Reshaping a nanobody against an archaeal thioredoxin

Our target was a thioredoxin from a Candidatus Bathyarchaeota archaeon, one of a family of small proteins that reduce disulfide bonds. The site was a largely nonpolar patch formed by a helical proline and tryptophan and the loops nearby.

The target sequence: MSDVLTVVDFWHERCPWCLMLDPVINELAEEYAGKIKFVKLNVLQSLGNRKLALSYGIMGTPTLVFFCAGRIVGQAVGFMPKENLKKILNDMLQRHRDCIEKSTPLEI

The starting binder, a 116-residue nanobody: QLQLVESGGGLVQAGGSLRLSCTASGSTGNMGWFRQGPGKEREFVAYINWGGDRTYYADSVKGRFTISRDNAKNTLYLQMNSLKSEDTAVYYCAAEDLSDLAGYVWGKGTRVTVSS

This is the structural model for those sequences.
């Protein structure tokens, strides 16, 4: 239950590009600690996970989906090098700030 | 069930060129090439996303190899230029099966031999 940008990594163990992306994600999770919450969702782990991935229109893995307070603010499809992903993360942080500023914050 | 068939392998002199093809029997997502040289583990060569607008290469092949795809023909290509003896390997096509989100499928491979 946080108001920080959440990134969900839709992946599975038989996806070679997902495995190549893992070290990139691990490095960025450290660099963005406190600013971005990274979550991994294994689409093979359950029927529920697979249905959730399909409900977001995910056509393949890896796919990163960016959330602001439960709403999607962006999506990044496929593998990319660290510097490209870093640019995407910074753009999504801006979108997250815009989302929060335009929405009435939930009270205390 | 998605099937992948590689072709275009063969014997080529160092400095030469070769074009590999991989034809898929159905819709594919992310695709790429891997290779396995003699006595080595399978290694990444090149990646292309399903849109075709993002590619990534292993450092050992950057500037020499070009990956592309033709979605109308369900075909993946690898253009290999300036070939070196260390490029000798069995080249495998790998593709995401869009009919099964969890599925990645591999071809049987095509052999490339680069002679001095």
């Amino acid at each position: 239950m946080s108001d920080v940008l959440t990134v969900v990594d839709f992946w599975h163990e038989r996806c070679p590009w997902c495995l190549m992306l893992d070290p990139v994600i691990n490095e960025l999770a450290e660099e963005y600690a406190g600013k971005i919450k990274f979550v991994k969702l294994n689409v093979l782990q359950s029927l529920g996970n697979r249905k959730l991935a399909l409900s977001y229109g995910i056509m393949g893995t890896p796919t990163l989906v960016f959330f602001c307070a439960g709403r999607i603010v962006g999506q990044a499809v496929g593998f990319m090098p660290k510097e490209n992903l870093k640019k995407i993360l910074n753009d999504m942080l801006q979108r997250h700030r815009d989302c929060i500023e335009k929405s009435t914050p939930l009270e205390i | 069930q998605l099937q992948l068939v590689e072709s275009g392998g063969g014997l080529v002199q160092a400095g030469g060129s070769l074009r590999l093809s991989c034809t898929a029997s159905g819709s594919t997502g992310n695709m790429g090439w891997f290779r396995q040289g003699p006595g080595k583990e399978r290694e990444f060569v090149a990646y292309i996303n399903w849109g075709g607008d993002r590619t990534y290469y292993a450092d050992s092949v950057k500037g020499r190899f070009t990956i592309s795809r033709d979605n109308a023909k369900n075909t993946l290509y690898l253009q290999m230029n300036s070939l070196k003896s260390e490029d000798t390997a069995v080249y495998y096509c790998a593709a995401e099966d869009l009919s099964d989100l969890a599925g990645y499928v591999w071809g049987k491979g095509t052999r490339v031999t680069v002679s001095s």

Residues were numbered sequentially along each chain, without an antibody scheme. On the target, the site took in Pro16, Trp17 and Met20, the stretches from Ile58 to Thr61 and Val77 to Pro81, and a flank including Val43 and Arg50. All structures and effects on binding came from computation, with none measured by experiment. Each variant carried replacements in the binder and was compared with the template, meaning the best design up to that point.

1. We began with Tyr104Trp. The tyrosine lay against target His12, Cys15, Pro16 and Trp17 and hydrogen-bonded to the backbone of Thr61. In the prediction, the replacement appeared to impair binding, so the template stayed. The variant could not be placed reliably, perhaps because the double ring was too large for this spot.

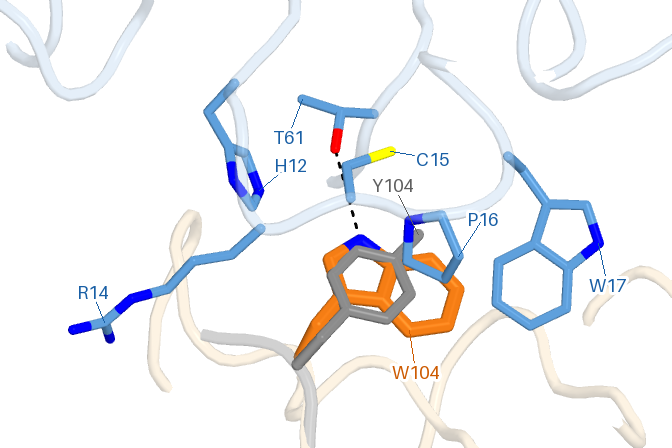
Tyr104Trp, with the old side chain gray, the new one orange, and target residues including Pro16, Trp17 and Thr61 blue. In every panel, a dashed line is a polar contact in that particular model; the discussion ignores those that don't recur across predictions.

2. Next came Tyr47Met/Gly103Ser. The tyrosine touched target Trp17, Gly78 and Phe79 and hydrogen-bonded to the Phe79 backbone, while the glycine grazed target Arg14. Per the model, binding moved downward relative to the template. No trustworthy arrangement emerged. Losing the ring and its hydrogen bond was a plausible cause, but the serine could also have contributed.

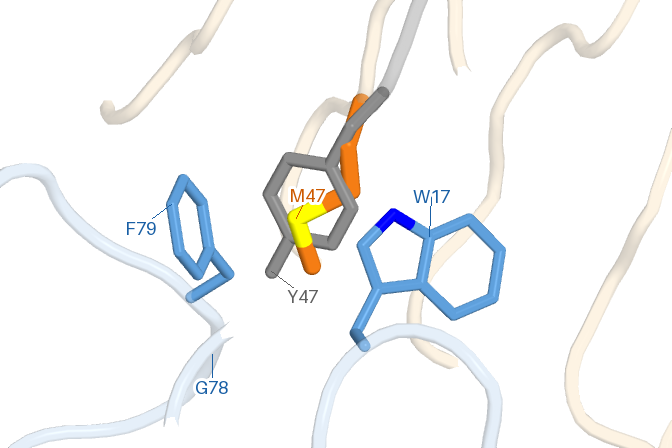
Tyr47Met beside target Trp17, Gly78 and Phe79.

3. In Trp50Gly/Glu96Asp, the tryptophan had no lasting contact with the target, whereas the glutamate rested on target Gly60 and hydrogen-bonded to both the backbone and side chain of Thr61. The predicted interaction was essentially undisturbed, and the template stayed. The shorter Asp96 only brushed target Trp17, binder Tyr47 lost its hold on target Phe79, and binder Ala102 gained contact with target His12. The contacts did not explain why those losses cost so little.

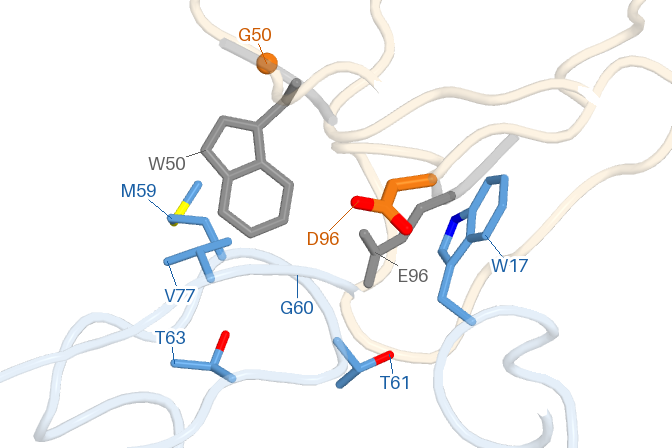
Trp50Gly/Glu96Asp with target residues including Trp17, Gly60 and Thr61.

4. Tyr47Thr put a small polar side chain in place of the ring that met target Trp17, Gly78 and Phe79. It appeared to impair modelled binding, and the variant's position was uncertain. Threonine kept a hydroxyl but probably could not reach as far, and like methionine it offered no aromatic face.

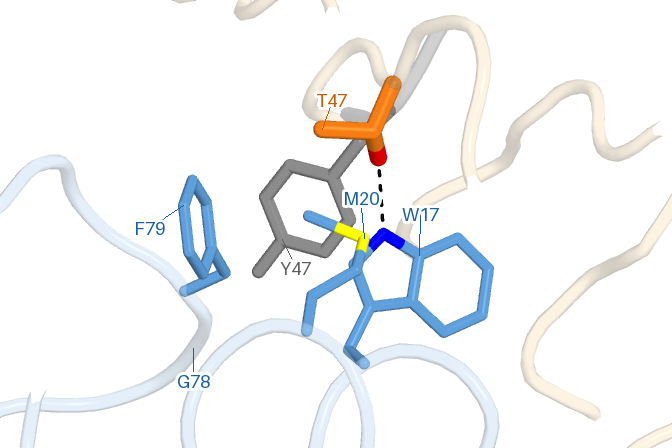
Tyr47Thr with target Trp17, Met20, Gly78 and Phe79.

5. Asn30Arg replaced an asparagine that hydrogen-bonded to the backbone of target Thr61. Relative to the template, computed binding moved downward. The model settled on no dependable complex, so we could only infer that a long, charged side chain fitted poorly where a compact amide had been.

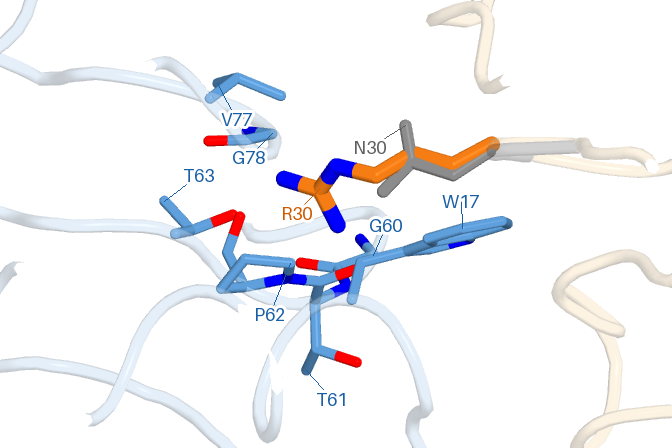
Asn30Arg, laid onto the template's pose, near target Trp17, Thr61 and Val77.

6. Leu98Trp enlarged a side chain that leaned on target Met59. Due to this replacement, the predicted interaction was reinforced, and the variant became the template. Trp98 still met Met59, and binder Leu101 now reached target Arg50, although binder Tyr47 and Glu96 lost contact with target Gly78 and Gly60, respectively. Methionine often pairs well with aromatic rings, and the broad indole may have covered it better.

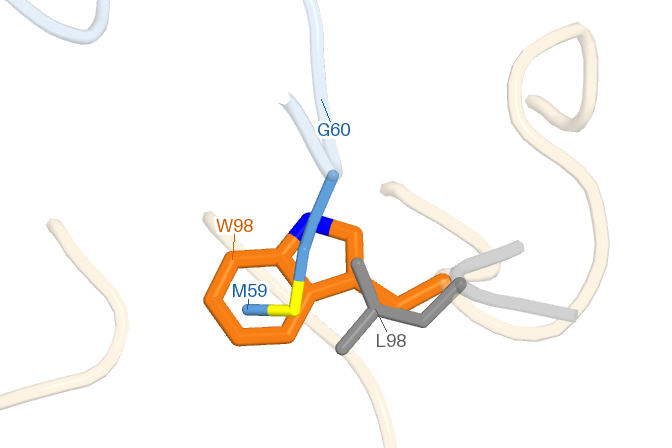
Leu98Trp beside target Met59 and Gly60.

7. On that template, Tyr104Leu exchanged the ring that lay against target His12, Cys15, Pro16 and Trp17 and bonded to Thr61. The replacement appeared to weaken predicted binding and was dropped. No reliable contacts could be read, but the result suggested that a hydrophobic side chain was insufficient without the ring's flat shape.

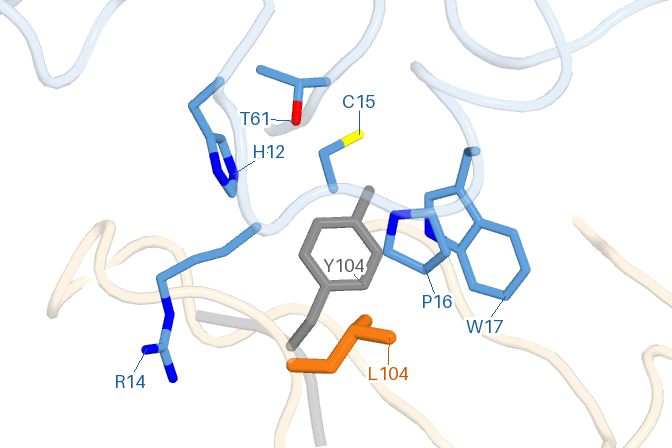
Tyr104Leu with target residues including His12, Pro16 and Trp17.

8. Leu101Asn/Tyr104Val changed that same tyrosine along with a leucine nestled among target Val43, Arg50, Ile58, Met59 and Gly60. Per the model, binding fell below the template's, with no clear placement. A polar amide probably suited the leucine's mostly nonpolar surroundings poorly, and valine was much smaller than tyrosine, but the two effects could not be separated.

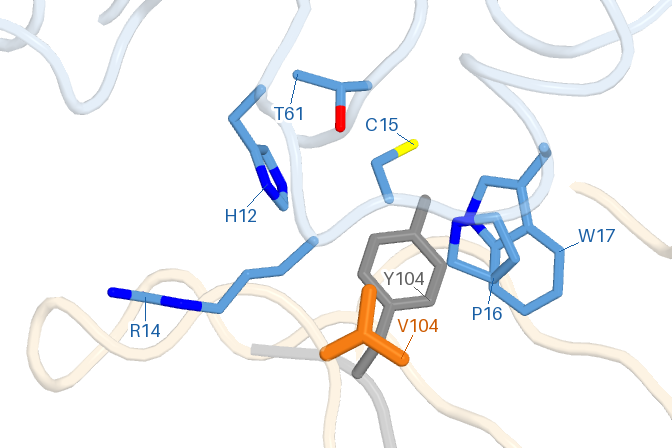
Tyr104Val with target residues including Cys15, Pro16 and Trp17.

9. Tyr47Gln/Tyr104Arg replaced two rings that both touched target Trp17, the second also meeting His12, Cys15, Pro16 and Thr61. Due to the pair, the modelled interaction was severely undermined, and the binder's position was unresolved. Putting flexible polar or charged chains around the target's tryptophan plausibly stripped away its aromatic cover, though neither replacement was tried alone.

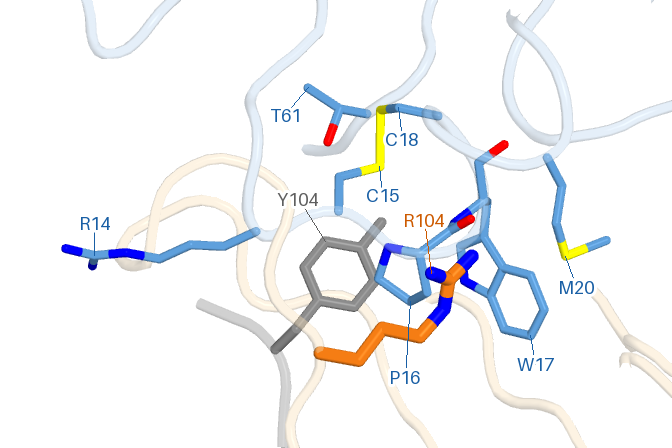
Tyr104Arg, laid onto the template's pose, near target Pro16, Trp17 and Met20.

10. Tyr104Gly removed the whole side chain that spanned target His12, Cys15, Pro16, Trp17 and Thr61. This appeared to impair computed binding, and no convincing complex emerged. Glycine presumably left a gap over the target's proline and tryptophan, and may also have loosened the binder's loop.

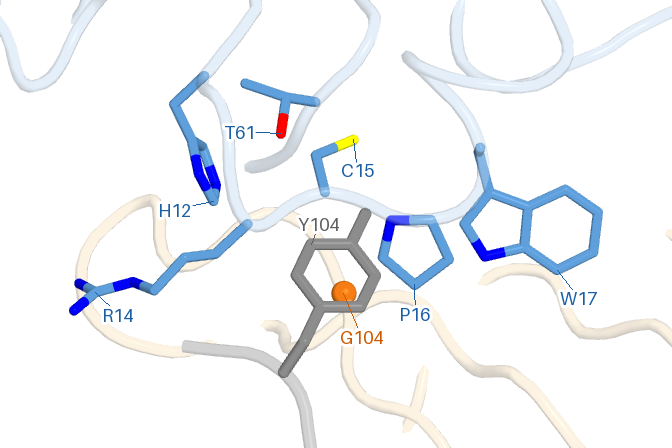
Tyr104Gly with target residues including Pro16, Trp17 and Thr61.

11. Gly32Val added a branched side chain where the glycine only skimmed target Trp17. Per the model, binding moved sharply downward from the template. There was no dependable structure to inspect. The glycine may have been leaving room for the target's tryptophan or for neighboring binder residues, which is one way a residue can matter while touching very little.

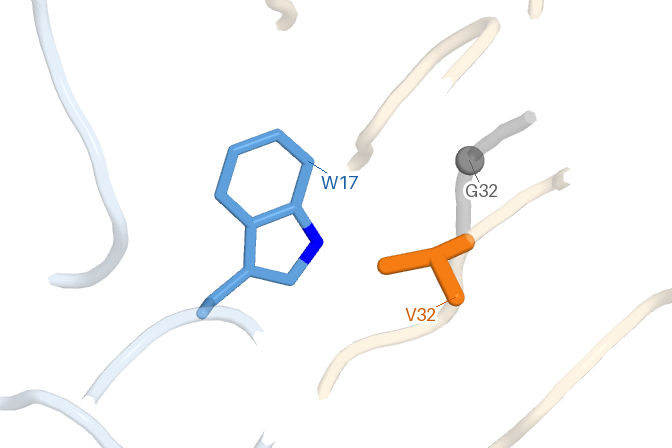
Gly32Val beside target Trp17.

12. One position earlier, Met31Ile changed another residue in faint contact with target Trp17. The computed interaction was about undisturbed, and we kept the template. Ile31 stayed just as peripheral, which may explain the tolerance, although binder Arg54 lost its hydrogen bond to target Val77 and binder Trp98 its contact with target Met59.

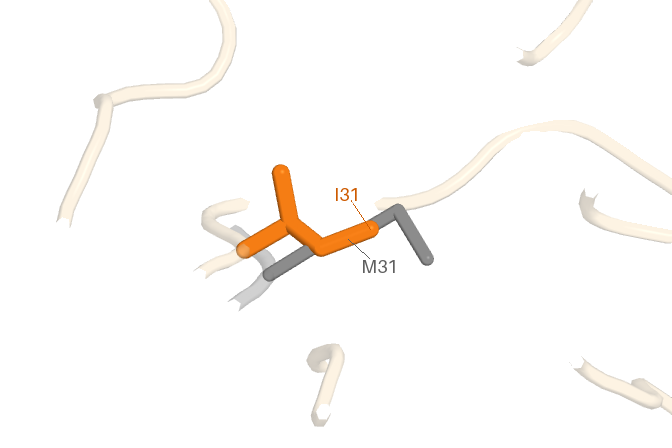
Met31Ile, with no target residue close enough to be drawn.

13. Arg54Lys swapped one positive side chain for another, where the arginine hydrogen-bonded to the backbone of target Val77. The replacement appeared to impair predicted binding, and the variant had no well-defined placement. Charge alone therefore seemed insufficient here, and lysine may have lacked the reach or the flat end group of arginine.

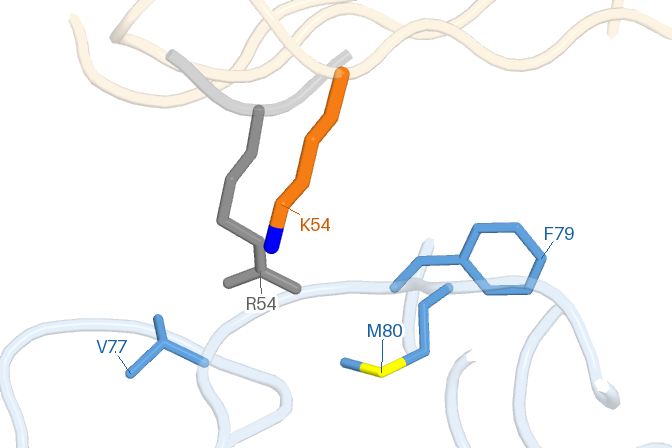
Arg54Lys with target Val77, Phe79 and Met80.

14. Arg54Gly/Tyr104Leu changed both the arginine bonded to target Val77 and the tyrosine over target Pro16 and Trp17. Modelled binding moved far below the template's, and the complex was again uncertain. Tyr104Leu alone had been less damaging on this template, suggesting that removing the side chain at binder position 54 added a cost of its own.

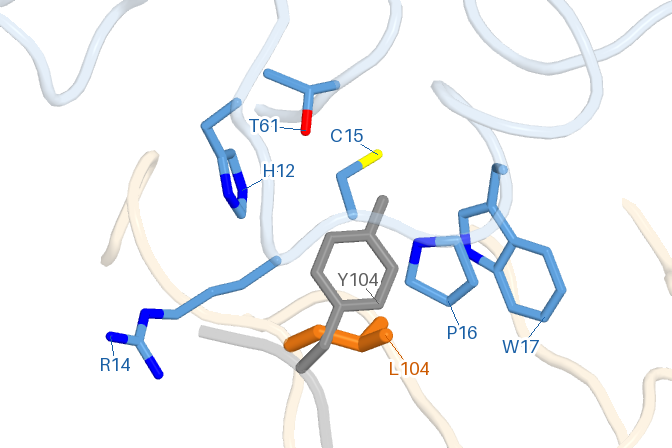
Tyr104Leu near target His12, Pro16, Trp17 and Thr61.

15. Arg54Phe put an uncharged ring in place of the arginine and its hydrogen bond to target Val77. Due to this replacement, the predicted interaction was reinforced, and the variant became the template, carrying Trp98 with it. Phe54 settled against target Met80 and Pro81. This edge of the site seemed to reward a flat, nonpolar surface, which neither lysine nor glycine could have supplied.

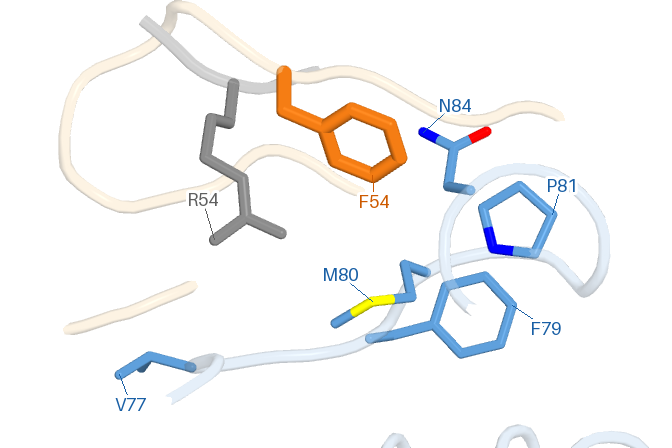
Arg54Phe with target residues including Phe79, Met80 and Pro81.

16. Met31Leu returned to the methionine that lightly touched target Trp17. It appeared to impair binding in the model and was not kept. Leu31 touched Trp17 just as lightly, while binder Leu101 lost target Arg50 and the backbone of binder Ala102 gained a hydrogen bond to target His12. The effect may have been indirect, since the local contacts did not explain why isoleucine had been tolerated and leucine was not.

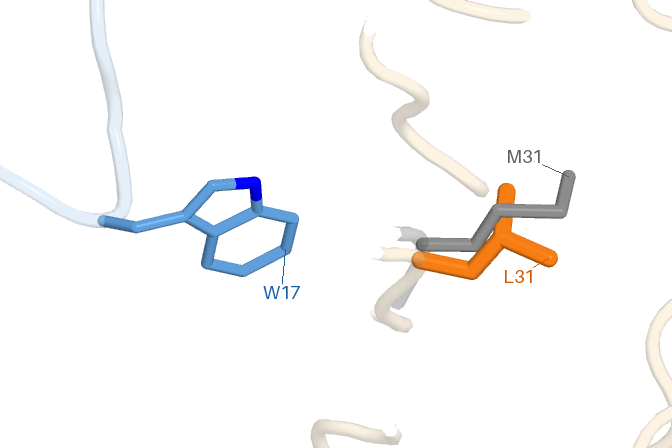
Met31Leu beside target Trp17.

17. Ala102Gly/Tyr104Phe took a methyl group from the alanine touching target Leu44, and the hydroxyl from the tyrosine that met target His12, Cys15, Pro16 and Trp17 and bonded to Thr61. Per the model, binding moved upward, and both replacements entered the template. Phe104 retained only Pro16 and Trp17, and Gly102 grazed target His12 and Leu44. Binder Glu96 and Trp98 gained contact with target Trp17 and Gly60, respectively, and the backbone of binder Leu101 hydrogen-bonded to target Arg50. The loop may have reseated while keeping its six-membered ring, but neither replacement could be credited alone.

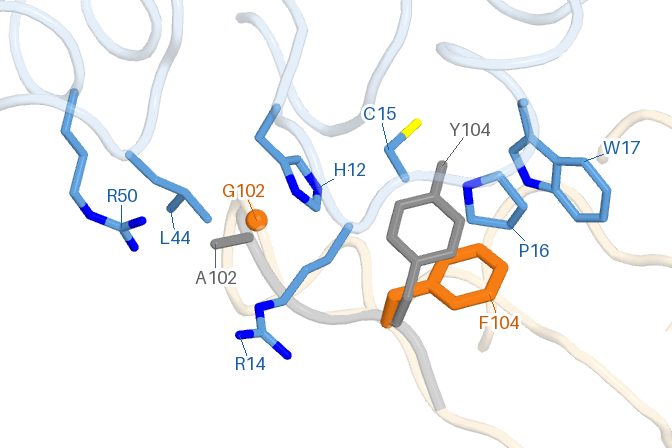
Ala102Gly/Tyr104Phe with target residues including Pro16, Trp17, Leu44 and Arg50.

18. Asn30Tyr enlarged an asparagine that by now only brushed target Trp17, Val77 and Gly78. Due to this replacement, the computed interaction was greatly undermined. Tyr30 did lie against Val77 and Gly78, so its contacts did not account for the loss. Together with the earlier arginine, it suggested that bulk here disturbed the fit of the surrounding interface.

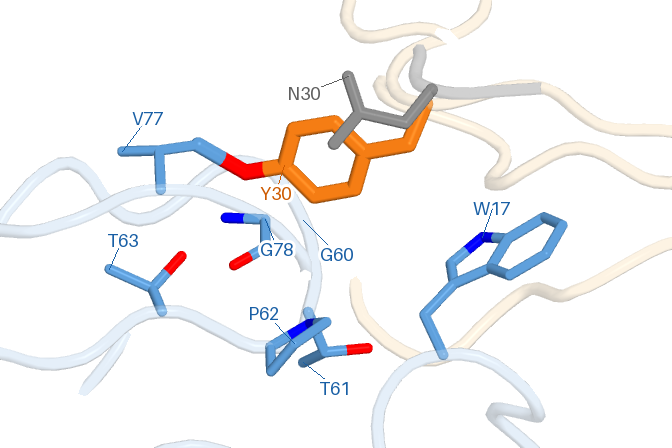
Asn30Tyr with target residues including Trp17, Val77 and Gly78.

19. Ala94Leu lengthened a side chain that just reached target Trp17. It appeared to have little or no effect on predicted binding, and the template stayed. Leu94 met target Pro16 and Trp17, but binder Phe34 lost Pro16 and binder Glu96 lost Trp17. Glu96 also took over target Gly60 from binder Trp98, while binder Gly102 and Phe104 engaged target His12. The gains and losses seemed to cancel.

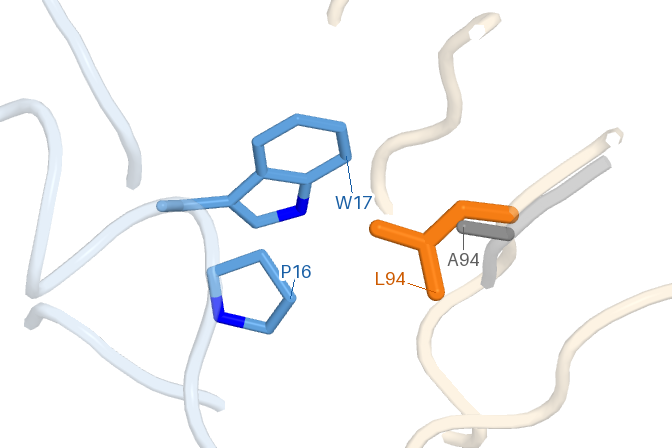
Ala94Leu beside target Pro16 and Trp17.

The best design overall was variant 17, which carried Arg54Phe/Leu98Trp/Ala102Gly/Tyr104Phe. Its predicted binding was far better than that of the starting nanobody, and its interface was modelled with confidence.

Its sequence: QLQLVESGGGLVQAGGSLRLSCTASGSTGNMGWFRQGPGKEREFVAYINWGGDFTYYADSVKGRFTISRDNAKNTLYLQMNSLKSEDTAVYYCAAEDWSDLGGFVWGKGTRVTVSS

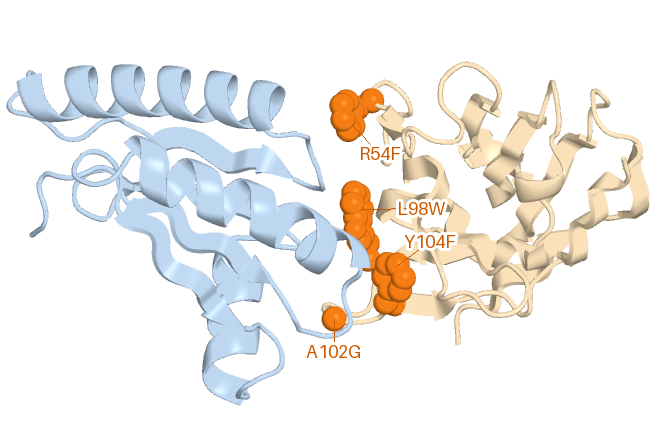
The whole final complex, with the target pale blue, the binder pale orange, and side chains that differ from the start as orange spheres.

So what did this target want from a binder? Above all, the predictions favored aromatic cover for its Pro16 and Trp17. Binder Phe34 and Phe104 met both residues, and binder Phe44 and Tyr47 joined them around the tryptophan. Position 104 did best with a six-membered ring, either tyrosine or, alongside Gly102, phenylalanine. Position 47 favored its tyrosine, which also hydrogen-bonded to the backbone of target Phe79.

Around that core, the predictions favored more rings: Phe54 against target Phe79, Met80 and Pro81, and Trp98 against target Met59 and Gly60. Binder Tyr56 covered target Met20, Phe79 and Pro81, and binder Leu101 sat among target Val43, Leu54 and Ile58. Polar links ran from binder Glu96 to the backbone of target Thr61 and, as a salt bridge, from binder Asp100 to target Arg50. Binder positions 34, 44, 56 and 100 were never varied, so their roles rested on modelled contacts alone.

As for what to avoid in the binder, the predictions went against bulk at positions 30 and 32, leucine at 31, lysine at 54, tryptophan at 104, and every variant that gave up the ring at 47 or 104. They favored flat, hydrophobic side chains on the target's nonpolar surfaces, with small residues kept at binder positions 30 and 32, beside its central tryptophan.